# Nanobody variants against a cyanobacterial aldolase

The target was a putative 4-hydroxy-4-methyl-2-oxoglutarate aldolase from Cyanophyceae, approached at a largely helical site by a nanobody (VHH). All structures and binding outcomes described here were computed, not measured.

Target sequence: MSNLICSTSDQSILTITDLAQQKNITSSIFFDAVRFIKQQKPGVVLGLAPKRGIRKMIGVIKRTARFELIGDRPPKDANFMVNVPIGGIIAIEIGPSAGPNTPIGSIVEQSLYQQGVAGIVIGGRLRDVESIPEERSIWALGTTCCGAYGELWEEEVDCPISILGTRVTLESLIVADESGIVVSPPLTPREVEIVGKFVDADNYAQFLVQHKGMNSNDAKDKASECFGLL

Starting nanobody: QVQLVESGGALVQPGGSLRLSCAASGFTSANRDMRWYRQAPGKEREWVAGILRVYDVTSYEDSVEGRFTISRDDARNTVYLQMNSLKPEDTAVYYCTKPREVWDFDPDDYYWGQGTQVTVSS

Numbering runs sequentially along each chain, not by an antibody scheme. The site combined target residues from D32 to Q40, helical surfaces between R190 and S224, and the tail ending at L230. Each round tested one edit on the current lead, the best design up to that point.

## CDR2 at the R190 helix

Round 1 tested Y55G, removing a tyrosine that lay against target R190, I194 and K197. The edit was predicted to stabilize the complex and was carried forward. G55 made a backbone hydrogen bond with target R190, and binder V54 gained contact with target F36. Glycine's flexibility may have let the loop settle differently.

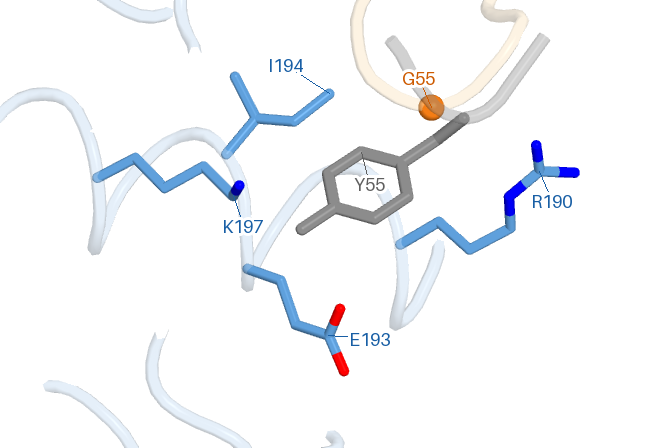
Y55G near target R190, I194 and K197, with the old side chain gray, the new one orange and target residues blue. Throughout, dashed lines are the polar contacts of just the one model drawn; the text goes by what most predictions agree on, which may be fewer bonds.

## CDR3 between D32 and F198

In round 2, W103Y replaced a tryptophan that touched target D32, F198 and K220. It was expected to hurt greatly and was dropped. The nanobody could not be placed reliably, so the new contacts were unknown. Tyrosine may have been too small to span these residues.

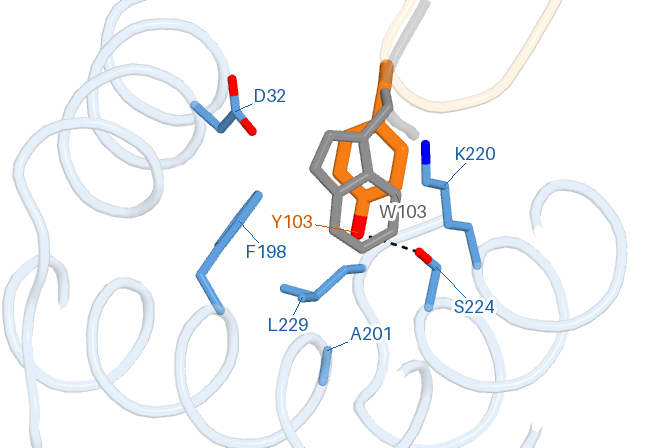
W103Y near target D32, F198 and K220.

Round 3 tried W103F against the same three target residues. Strong destabilization was predicted, and W103 stayed. Again no dependable model emerged. Since phenylalanine lacks tyrosine's hydroxyl, loss of the larger indole ring was the likelier shared cause.

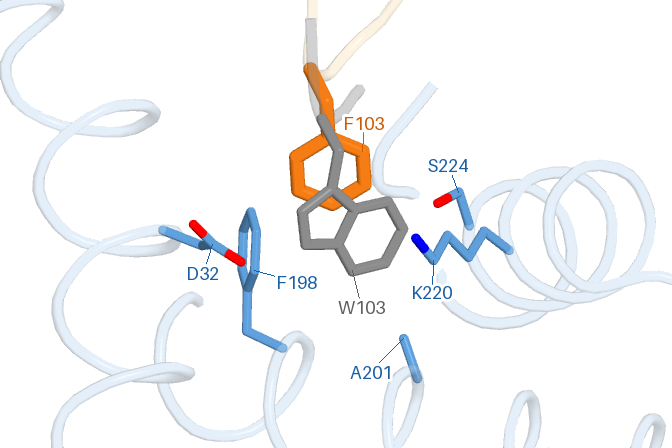
W103F near target D32, F198 and K220.

## CDR2 beside Q39 and the tail

Round 4 introduced G50R at a glycine that only grazed target Q39. This was predicted to destabilize the complex severely, and G50 was retained. The binding geometry was uncertain, but there may have been no room for a long, charged side chain.

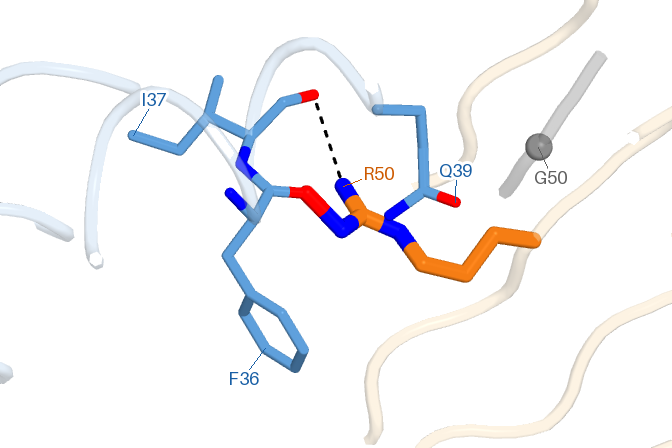
G50R near target F36, I37 and Q39.

In round 5, R53Q changed an arginine that hydrogen-bonded to the backbone of target L230. Predicted stability was essentially unchanged, so the current lead stood. Glutamine kept the bond and leaned on L230, while binder V54 reached target L229. The positive charge appeared dispensable.

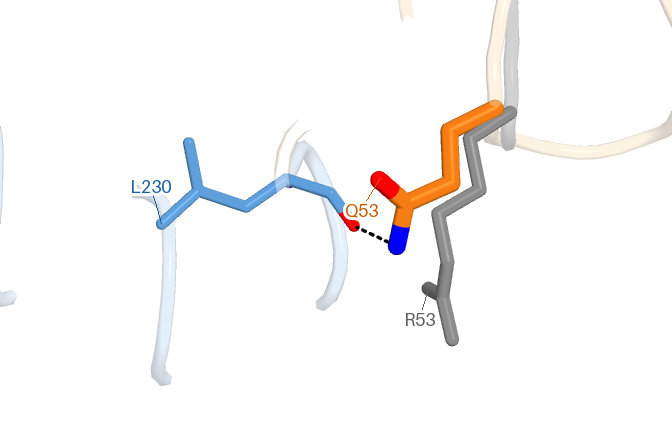
R53Q beside target L230.

## CDR3 facing D221 and F36

Round 6 tested E101R, replacing a glutamate close to target D221. The edit was predicted to stabilize the complex greatly and became part of the current lead. R101 formed a salt bridge with target D221 and touched N217, and binder W103 gained contact with target A201. Turning repulsion between two acids into attraction probably explained the gain.

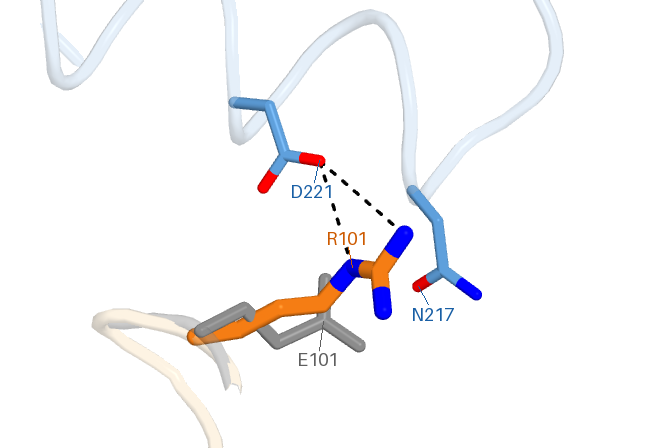
E101R beside target N217 and D221.

In round 7, F105E removed a phenylalanine that rested on target D32, R35 and F36 and made a backbone hydrogen bond to that arginine. It was expected to hurt and was not kept. Glutamate touched only target R35, suggesting that the ring's broader packing mattered.

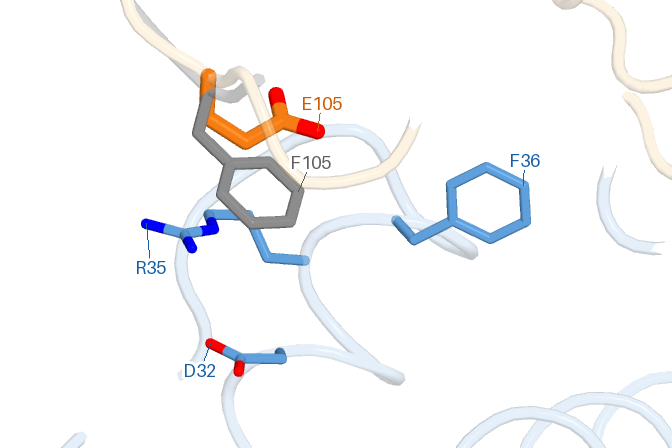
F105E near target D32, R35 and F36.

## The R190 and D32 helices

Round 8 applied G55Y to the glycine whose backbone bonded to target R190. This reversal of round 1 was expected to help and was carried forward. Tyrosine covered target R190, E193, I194 and K197, with a hydrogen bond to E193 that the starting model lacked. That bond may have contributed, but the contacts did not explain why the preference flipped once the binder carried R101.

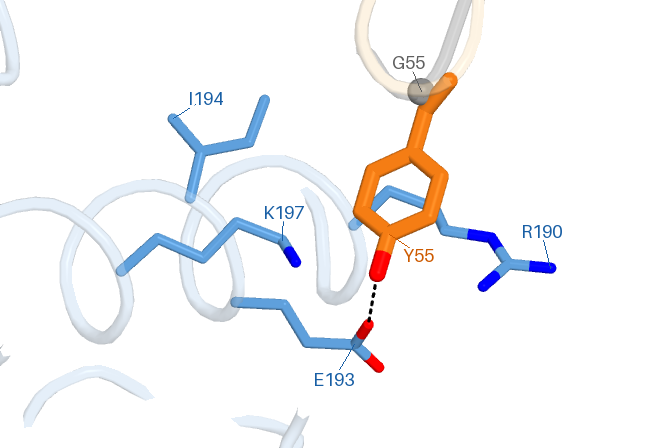
G55Y near target R190, E193, I194 and K197.

In round 9, F105Y added a hydroxyl to the ring lying on target D32, R35 and F36. Destabilization was predicted, so F105 remained. Tyrosine bonded to the backbone of target D32 and still touched R35, but left F36. Binder V102 lost target F198, and binder W103 lost a hydrogen bond to D32. Accommodating a polar group may have disturbed the surrounding packing.

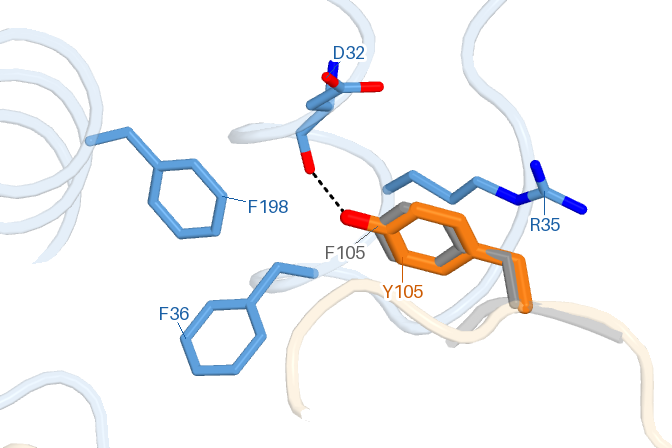
F105Y near target D32, R35, F36 and F198.

## Along the CDR2 contact surface

Round 10 tested S59W at a serine that sat against target K38. It was expected to hurt badly and was discarded. No trustworthy arrangement of the complex was obtained, though the bulky indole could plausibly have crowded the target.

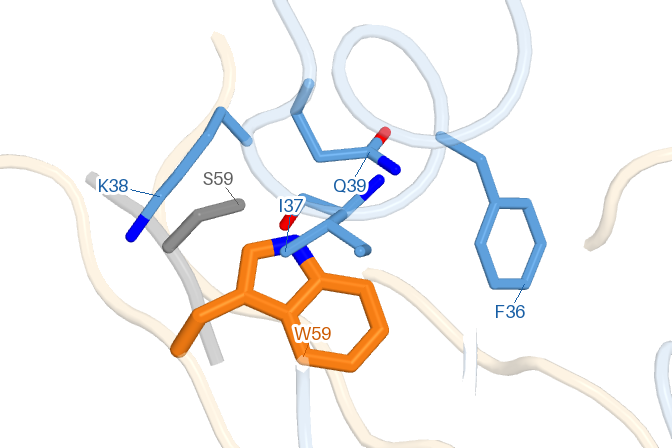
S59W near target I37, K38 and Q39.

Round 11 shortened the arginine resting on target L230 with R53S. The edit was predicted to be about neutral and was not adopted. Serine still touched L230, although binder W103 lost its hydrogen bond to target D32. Together with R53Q, this suggested that neither length nor charge mattered much here.

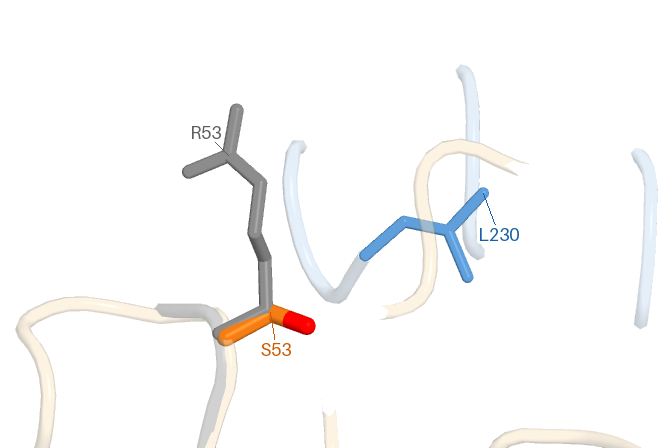
R53S beside target L230.

In round 12, V57H replaced a valine in contact with target E191. It was expected neither to help nor to hurt, and V57 stayed. Histidine hydrogen-bonded to target E191 and also reached I37 and I194, while binder W103 lost its bond to target D32. The gains and the loss may have cancelled.

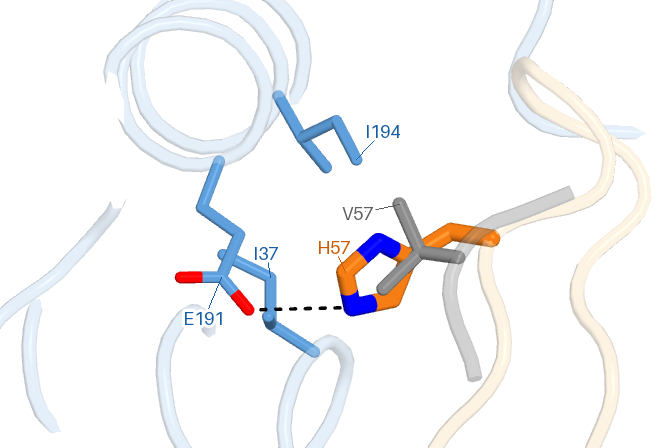
V57H near target I37, E191 and I194.

Round 13 tested Y55R on the tyrosine that spanned target R190, E193, I194 and K197 and bonded to E193. It was predicted to destabilize the complex and was set aside. Arginine formed a salt bridge with target E193 and kept R190 and I194, but lost K197. The ion pair apparently could not make up for the ring's wider coverage.

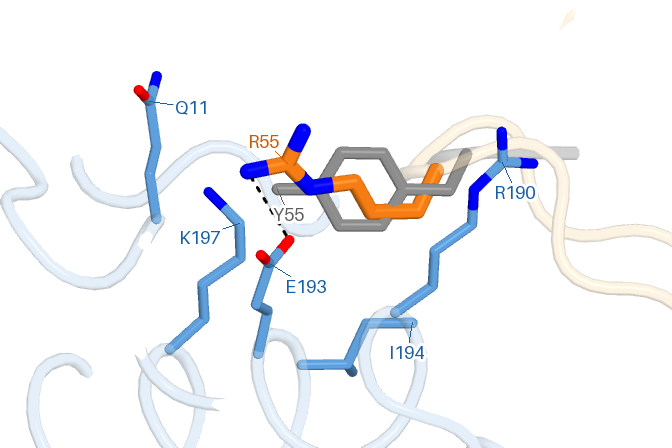
Y55R near target R190, E193, I194 and K197.

In round 14, Y55E exchanged that tyrosine, on the same target patch, for an acid. This was expected to hurt, leaving the current lead in place. E55 touched target R190 and I194 and made a backbone hydrogen bond with R190, but sat close to E193. Charge repulsion and reduced packing were likely costs.

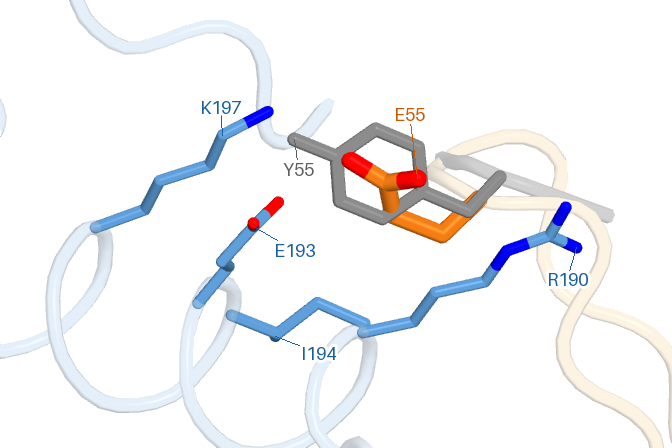
Y55E near target R190, E193, I194 and K197.

Round 15 introduced S59V at the serine next to target K38. A large destabilization was predicted, and serine was kept. Valine touched both target K38 and Q39, so the contacts offered no clear explanation. Alongside S59W, the result hinted that the position needed a small, polar residue.

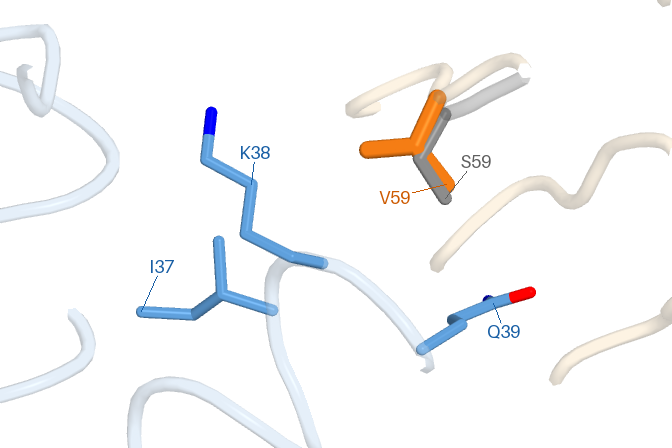
S59V near target I37, K38 and Q39.

## Positions facing target R35 and R190

Round 16 repeated F105E, now with Y55 in the binder, removing the ring from target D32, R35 and F36. This time it was expected to hurt greatly, and it was again rejected. Glutamate formed a salt bridge with target R35 but lay near the acidic D32 and lost F36. Binder S59 and R101 gained hydrogen bonds to the target backbone, whereas binder V54 lost target F36 and K197, and binder Y55 lost its bond to target E193. Repulsion and lost packing probably outweighed the new bonds.

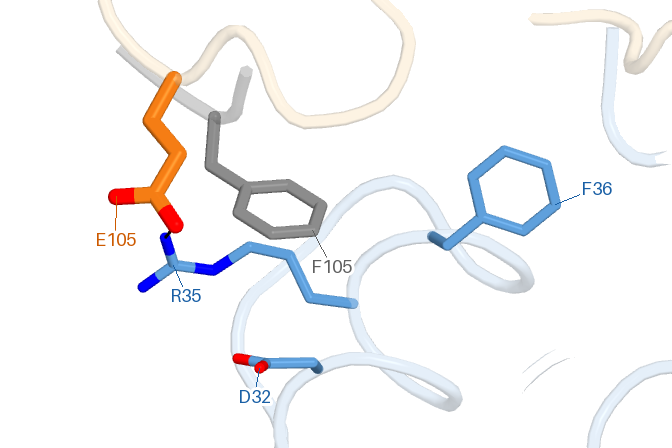
F105E beside target D32, R35 and F36.

In round 17, Y55D replaced the tyrosine lying across target R190, E193, I194 and K197. The edit was predicted to destabilize the complex and was not retained. Aspartate contacted only target R190, forming a salt bridge. Binder S59 gained a hydrogen bond to the backbone of target I37, and binder V54 lost target F36. As with Y55R, an ion pair seemed a poor substitute for broad aromatic contact.

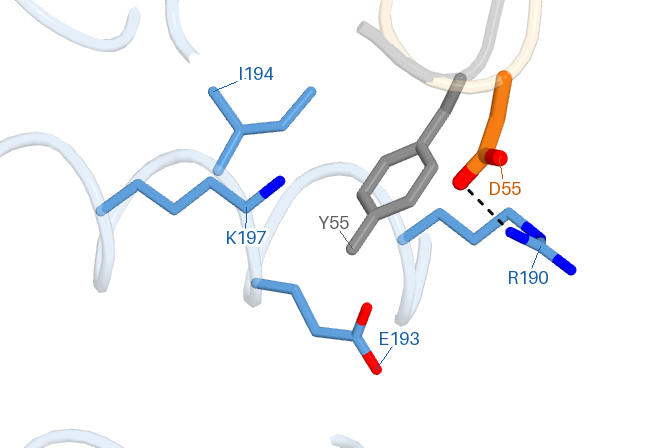
Y55D near target R190, E193, I194 and K197.

## The interface as a whole

The best design was the one from round 8. Because the two accepted edits at position 55 cancelled, it differed from the start only by E101R. Its interface was modelled with confidence, and its complex was predicted to be far more stable than the starting one.

Final nanobody: QVQLVESGGALVQPGGSLRLSCAASGFTSANRDMRWYRQAPGKEREWVAGILRVYDVTSYEDSVEGRFTISRDDARNTVYLQMNSLKPEDTAVYYCTKPRRVWDFDPDDYYWGQGTQVTVSS

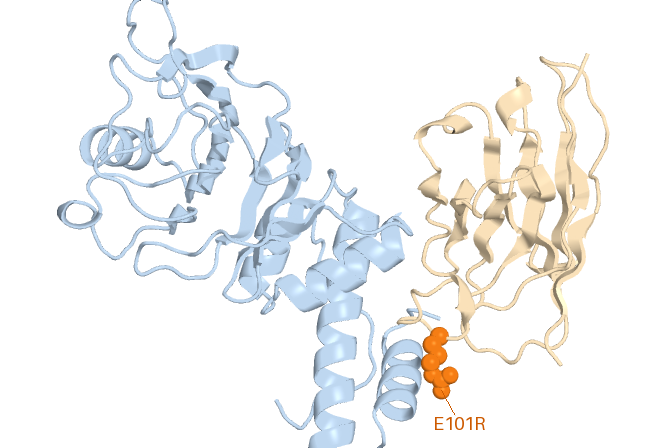
The final complex, with the target pale blue, the binder pale orange and the side chain changed by E101R as orange spheres.

The predictions favored a CDR3 that combined charge complementarity with nonpolar packing. Binder position 101 was best served by arginine, rather than an acid, opposite target D221. Binder V102, never varied, contacted target F36, F198 and the tail. Position 103 called for tryptophan over smaller aromatics, and position 105 for phenylalanine, without an added hydroxyl or an acid in its place.

In CDR2, with R101 present, the predictions preferred tyrosine at 55 over glycine or any charged residue tried. Positions 53 and 57 tolerated the substitutions tested. Binder R35 and W47 hydrogen-bonded to target Q39, though their importance went untested. Near target K38 and Q39, the predictions favored keeping binder G50 and S59 small and avoiding added bulk.